Antibody variants against a Roadblock/LAMTOR2 domain protein

A leucine in a surface loop marks this site on the Roadblock/LAMTOR2 domain-containing protein from Chloroflexota. The binder is an antibody Fv, with residues numbered sequentially along each chain. All structures and effects come from computer prediction, and none has been confirmed by experiment.

Target: MLIVYNNGKDNIINSEGDMENTTRYRSEQLEKTLRTLHAAVPGVKASVVVNLDGLLVSSYPSTGEDEEAHQNPTSSPQVAAMSATLVGLAIRVMKRLEQGDMKRLLIESEKGQMLAYLAGESLLAVLLENDAQLGKVIYAASRATMDIKRILGFEEEKPKIEEGDSLNAPNL

Starting Fv: VH: QITLKESGPTLVKPTQTLTLTCTFSGFFALFPLVRVSWIRQPPGKALEWLALIGQFDKKYNNPSLKSRLTVTKDTSKNQVVLTMTNMDPVDTATYYCARIQGRYYFARWGQGTLVTVSS VL: DIQMTQSPSSLSTSVGDRVTITCRASQGISKYLAWYQQKPGKAPKLLIYEASSLASGVASRFSGSGSGTDFTFTISSLQPEDVATYFCQQHDTPHSTFGQGTKLEIK

Predicted starting complex, target first:
């Protein structure tokens, strides 16, 4: 049985098909999350979920079933890797400038915009029409990232532990 | 695939400060988001978690080691650094760095480095 | 600390046999238990996480079950390459704690 690299998420494989059902269930939930995002705000052209290694995890519209001549280029492995690179660089820049944690990245171009969010150990990238209402997109994308984190099993960072003389790490 | 490798001294004297570096190989665009734990294993004994550094440099230390531990992340070099002060012979162990995934499990481990603390 | 009690401490059996190792947590950890294989001089290798999820690239003869405090690790048909020490880890809290291990040998 060949196991495709999966950013450490519930990748269970067994003869009863439980692994395939769990993976299919998360894939369906991710696609539903992306469809909901597209439906909530006009002007969303495409969206992708990319893992820490820059590999595509999910996309909408799905490329597998659409054999129309114009395939959605945002779902390509190369675009997924490039999106991760851009976000990684943005994070490094903001840290060097001492501006704290990156919240989102926006790129504007002649024919559209790309908005990227962090979703735990993944990122959500959204391709937009130029006339998309950014305030509405930001809100909807923020909700989508919360769903993506839940679906992929990402936990919030642990409670802050003070370093020092009397610190109490979680005792349990 | 991405791999981790520990580097640093293999012999230190009691009271000295140990500095170990965990280097991630290859290109890792989202390294700033990576979460890493340091874990040690004394010869013939169970693994012991030491500390972790999370997304955006959030840090957590094992309270049994109090303020002896410092963990930092150097995103320009794809490195995580552990500093442990006041080494003692009981600290002799193989030291691992491991990538945290999901809820605190470790899918990727460095090869480990044995650190011996003796005169 | 959440203490992890693992049994047996060692096990010697034949190729093709079913192997079962258990792990008990001192308090409830939901499904957050992982199993690792460690060969002498090597780093641990993740086999199972979240009690029953098989890690990428791990053979299907490895499986896990349980929740709460009681967990079981199974090798359905022991192979020669499975000679190693196996140990559990609770991964419910940032302060990971590990079982002492089970040394598995072939007769």
């Amino acid at each position: 049985m060949l196991i495709v690299y999966n950013n450490g998420k519930d990748n269970i494989i067994n003869s009863e098909g439980d692994m395939e059902n769990t993976t299919r269930y998360r894939s369906e939930q991710l696609e539903k999350t992306l469809r909901t995002l597209h439906a909530a705000v006009p002007g969303v052209k495409a969206s992708v979920v990319v893992n820490l290694d820059g590999l595509l995890v999910s996309s909408y519209p799905s490329t597998g079933e659409d054999e129309e001549a114009h395939q959605n280029p945002t779902s390509s492995p190369q675009v997924a890797a490039m999106s991760a690179t851009l976000v990684g660089l943005a994070i490094r820049v903001m840290k060097r400038l001492e501006q704290g944690d990156m919240k989102r990245l926006l790129i504007e171009s002649e024919k559209g915009q790309m908005l990227a969010y962090l979703a735990g150990e993944s990122l959500l990238a959204v391709l937009l029409e130029n006339d998309a209402q950014l305030g509405k997109v930001i809100y909807a994308a923020s909700r989508a990232t919360m769903d993506i984190k839940r679906i992929l099993g990402f936990e919030e960072e642990k409670p802050k532990i003070e370093e020092g003389d009397s610190l109490n790490a979680p005792n349990l | 695939q991405i791999t981790l490798k520990e580097s640093g001294p293999t012999l230190v004297k009691p009271t000295q400060t140990l500095t170990l570096t965990c280097t991630f190989s290859g290109f890792f665009a989202l390294f700033p988001l990576v979460r890493v734990s340091w874990i040690r294993q004394p010869p013939g004994k169970a693994l012991e978690w030491l500390a972790l550094i999370g997304q955006f440099d959030k840090k957590y230390n094992n309270p049994s080691l109090k303020s002896r531990l410092t963990v930092t992340k150097d995103t320009s070099k794809n490195q995580v650094v552990l500093t442990m002060t006041n080494m003692d012979p009981v600290d002799t162990a193989t030291y691992y760095c491991a990538r945290i995934q999901g809820r605190y499990y470790f899918a990727r481990w460095g090869q480990g480095t044995l650190v011996t603390v003796s005169s | 600390d959440i203490q992890m009690t693992q049994s047996p401490s060692s096990l010697s059996t034949s190729v093709g046999d079913r192997v079962t190792i258990t792990c008990r947590a001192s308090q409830g950890i939901s499904k957050y238990l992982a199993w690792y294989q460690q060969k002498p001089g090597k780093a641990p290798k993740l086999l199972i996480y979240e009690a029953s999820s098989l890690a990428s690239g791990v053979a299907s003869r490895f499986s896990g079950s349980g929740s709460g405090t009681d967990f079981t690790f199974t090798i359905s048909s022991l192979q020669p390459e499975d000679v190693a020490t196996y140990f559990c880890q609770q991964h419910d809290t940032p302060h990971s704690t590990f079982g002492q291990g089970t040394k598995l040998e072939i007769k």

Binder residues are labelled VH or VL, and all others belong to the target. In the starting design, that leucine, L52, touches VH F28, VH L30 and VH L33. Each trial is compared with the reference, the best design so far.

The first trial makes VH Y60D in CDR-H2, and predicted affinity increases. The tyrosine only brushes E157 and P159, and the aspartate has no stable contact, so local contacts do not explain the gain. It may come from a shift in pose that brings VH L30 against L123. This variant becomes the reference.

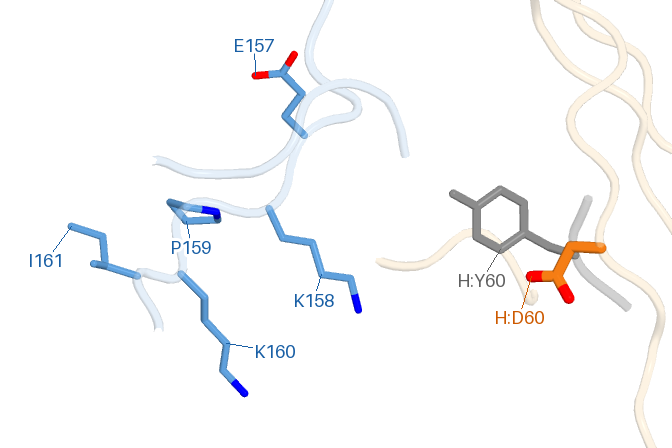
VH Y60D near target E157 and P159, with the old side chain gray, the new one orange and target residues blue. Only one of the repeated predictions is pictured each time, with dashes for its possible hydrogen bonds; the description keeps to bonds found in a majority of the models.

VH R103S, in CDR-H3, comes out behind in the prediction. Arginine lies against E155, whereas serine merely grazes G153, and VH R35 and VH Q55 lose their packing with F154. A long, positive side chain probably suits this acidic stretch better.

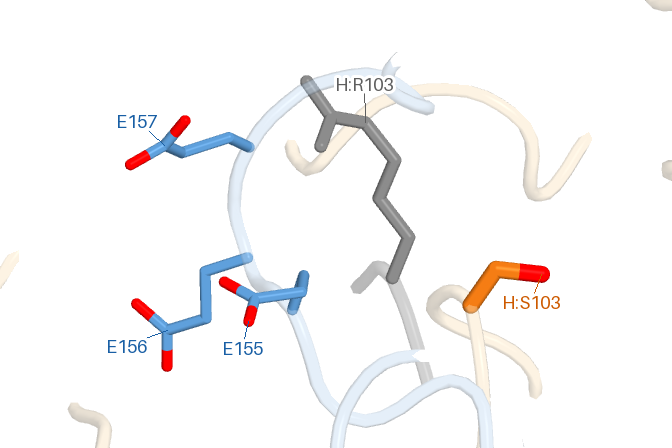
VH R103S beside target E155, E156 and E157.

With VL L54V, in CDR-L2, predicted affinity is essentially unchanged. Leucine makes a glancing contact with I13 and valine makes no lasting one, so there seems to be little to lose. The reference keeps its leucine.

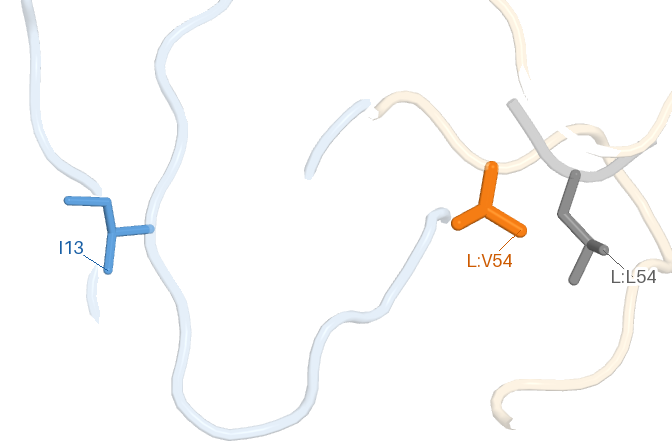
VL L54V near target I13.

The predicted effect of VL S56I, in the same loop, is neutral. A faint contact with D10 gives way to packing against N11, which suggests that extra contact is not always useful contact. The replacement is not kept.

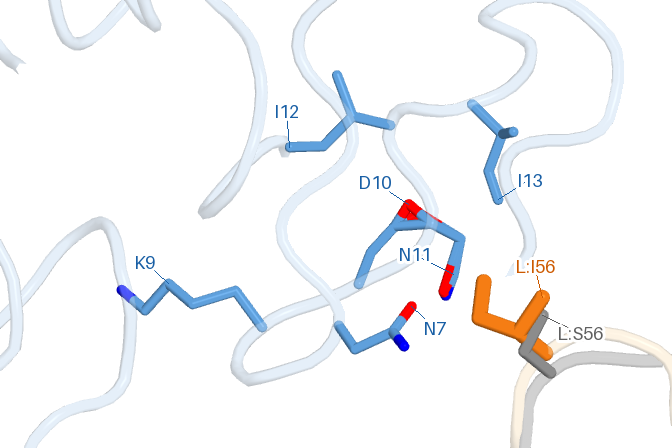
VL S56I with target D10, N11 and their neighbours.

For VH R35K, in CDR-H1, predicted affinity decreases. Lysine preserves the salt bridges to E121 and E156 but loses arginine's packing against F154 and E156. Charge alone appears insufficient, and the broad, flat guanidinium group may fit this surface better.

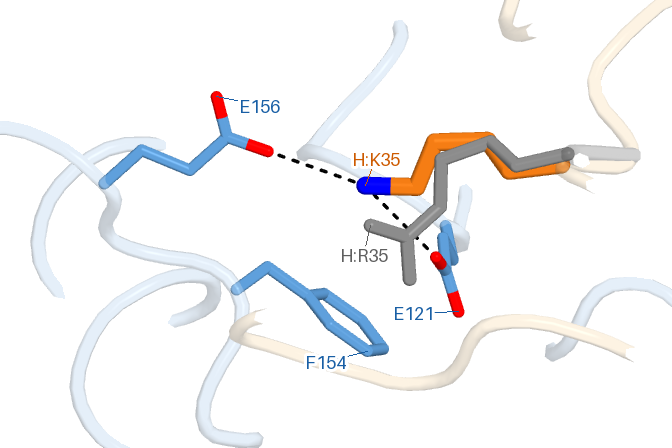
VH R35K among target E121, F154 and E156.

VH F56R, in CDR-H2, comes out far ahead in the prediction. Phenylalanine rests against I91, L118 and the acidic D101. Arginine gives up the hydrophobic contacts but still packs against D101, and forms salt bridges with it and E156. Matching these charges probably drives the gain, perhaps helped by a shifted pose in which the backbones of VH F28 and VH A29 hydrogen-bond to R92. The reference now carries VH Y60D and VH F56R.

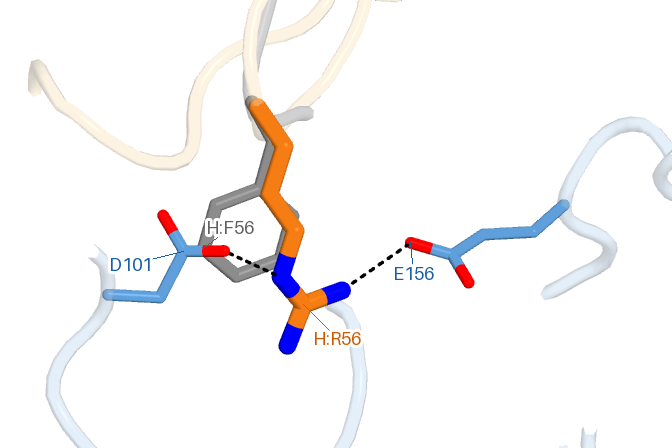
VH F56R with target D101 and E156, the old binder laid onto the new pose.

The replacement VH L30F, in CDR-H1, has a strongly negative predicted effect. Leucine fits among L52, A84, V87 and L123. Phenylalanine also reaches G88 and I91, but the pose moves and VH R56 loses its salt bridge to E156. The ring is probably too bulky to fit without disturbing other contacts.

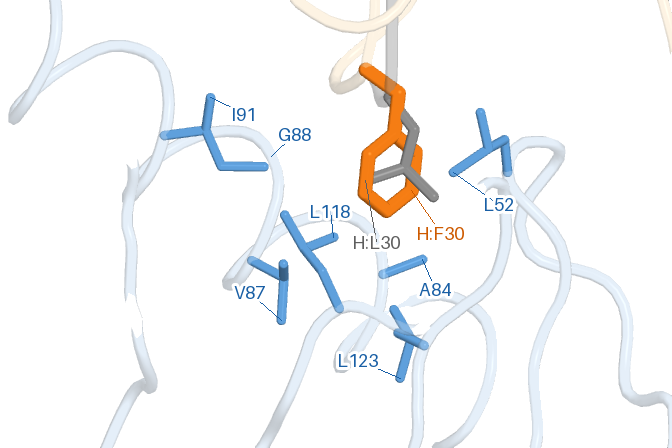
VH L30F amid target L52, A84, V87, G88, I91 and L123.

VH D60N comes out level in the prediction. Asparagine adds a hydrogen bond to E157 where aspartate has no regular partner, but such a bond may do little more than replace one to water. Aspartate stays in the reference.

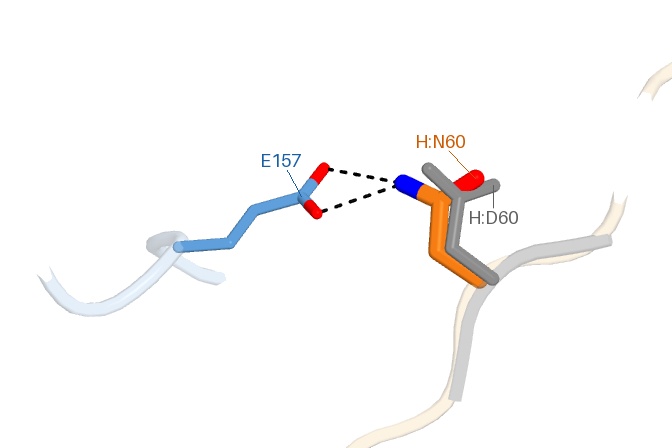
VH D60N near target E157.

With VH L33Y, in CDR-H1, predicted affinity decreases sharply. Leucine nestles against L52, I91 and L118, while the tyrosine variant cannot be placed reliably on the target. There are no new contacts to interpret, though a larger ring with a polar hydroxyl plausibly suits this hydrophobic patch poorly.

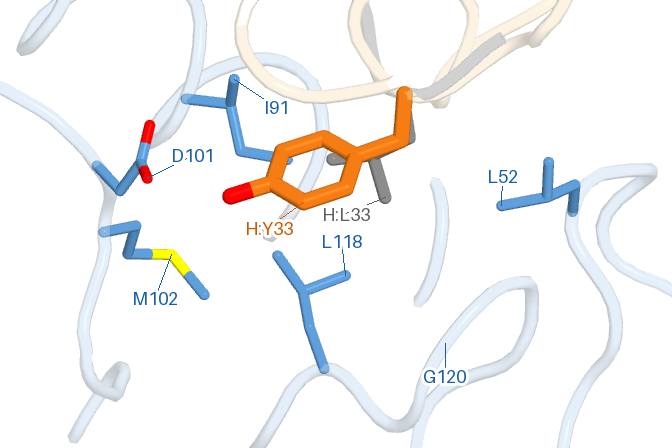
VH L33Y with target L52, I91 and L118.

VH L30S falls far behind in the prediction, and its position on the target is uncertain. Serine is probably too small and polar to replace leucine against L52, A84, V87 and L123. Taken with the phenylalanine trial, this suggests that both size and hydrophobicity matter here.

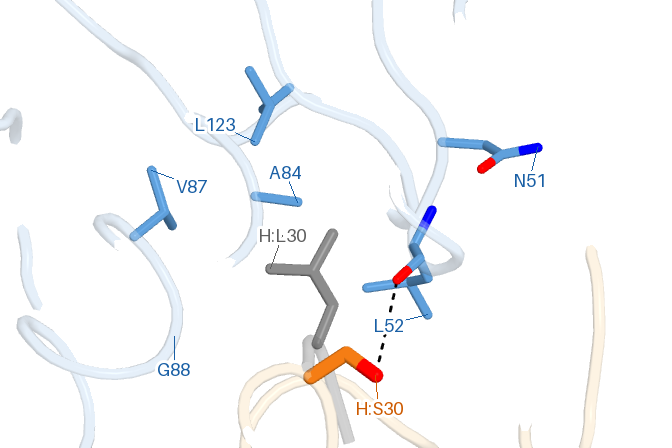
VH L30S with target L52, A84, V87 and L123.

The predicted effect of VH Q55K, in CDR-H2, is negative. Glutamine hydrogen-bonds to the backbone of G120 and leans on F154, whereas lysine only skims G120, N171 and L172. VH R35 also loses its contacts with F154 and the E155 backbone. Even near acidic residues, a positive charge seems a poor trade for a well-placed amide.

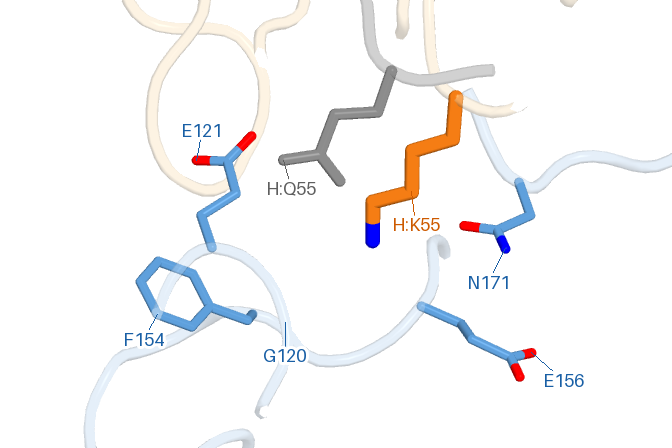
VH Q55K near target G120, F154 and N171.

Predicted affinity decreases with VH P32D in CDR-H1. Proline sits against I91 and R92, but aspartate keeps only I91 and forms no salt bridge with R92. The backbone hydrogen bonds from VH F28 and VH A29 to R92 also disappear, so proline may hold the loop in the shape they require.

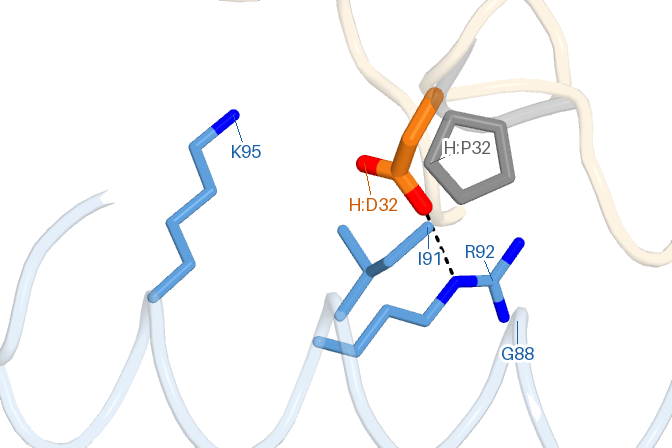
VH P32D beside target G88, I91, R92 and K95.

VH F28V, in the same loop, comes out ahead in the prediction. Valine retains the backbone hydrogen bond to R92 and gives up the ring's contact with L52. The contacts do not explain why this helps. The replacement joins the reference.

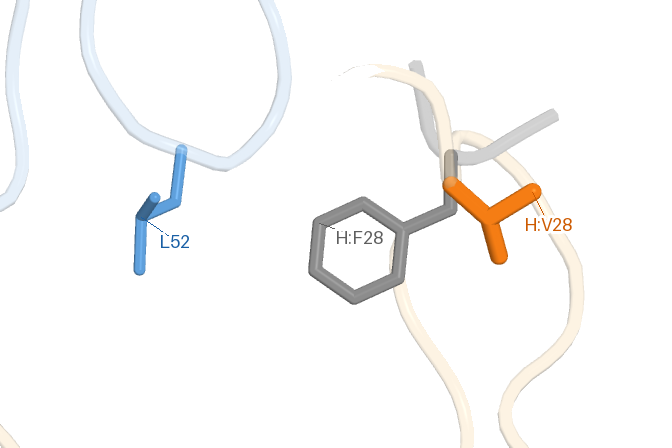
VH F28V near target L52.

For VH L33H, the predicted effect is large and negative. Of leucine's partners L52, I91 and L118, histidine keeps only L118, and in the altered pose VH L30 parts from L123. As with tyrosine, a ring bearing polar atoms appears to be a poor substitute for an aliphatic side chain.

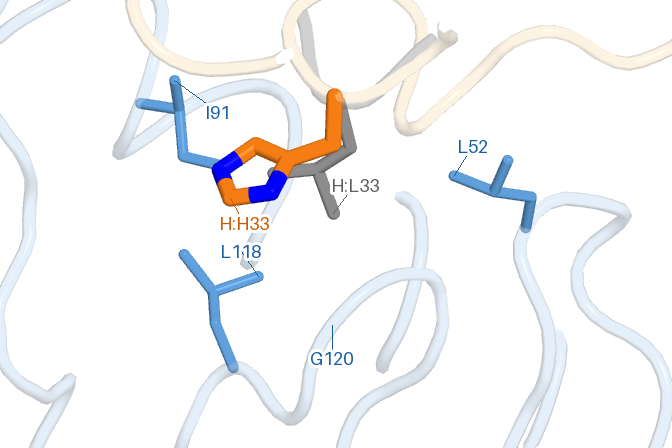
VH L33H with target L52, I91, L118 and G120.

The best design overall carries VH F28V, VH F56R and VH Y60D. It comes out far ahead of the start in the prediction, and its interface is modelled with confidence.

Final Fv: VH: QITLKESGPTLVKPTQTLTLTCTFSGFVALFPLVRVSWIRQPPGKALEWLALIGQRDKKDNNPSLKSRLTVTKDTSKNQVVLTMTNMDPVDTATYYCARIQGRYYFARWGQGTLVTVSS VL: DIQMTQSPSSLSTSVGDRVTITCRASQGISKYLAWYQQKPGKAPKLLIYEASSLASGVASRFSGSGSGTDFTFTISSLQPEDVATYFCQQHDTPHSTFGQGTKLEIK

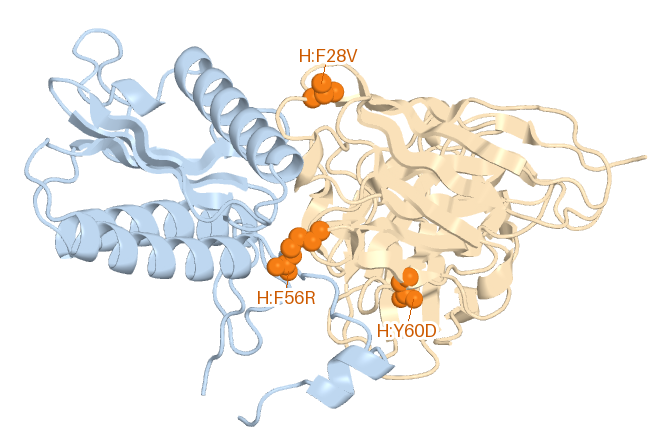
The final complex, with the target pale blue, the binder pale orange and the side chains that differ from the start as orange spheres.

Against this target, the predictions favor a closely fitted hydrophobic centre supplied by CDR-H1. Leucine is preferred at VH 30 and VH 33, which together cover L52, A84, V87, I91, L118 and L123. VH P32 appears to support the loop's backbone hydrogen bonds to R92, and valine does better than phenylalanine at VH 28.

Around that centre, the predictions favor arginines facing acidic loop residues: VH R56 at D101 and E156, VH R35 at E121, and VH R103 at E155. Glutamine suits VH 55, where it meets F154 and the G120 backbone. Aspartate and asparagine serve about equally at VH 60, and the replacements tried at VL 54 and VL 56 make little difference. The changes to avoid are rings or small polar side chains in the hydrophobic centre, aspartate at VH 32, serine at VH 103, and lysine at VH 35 or VH 55.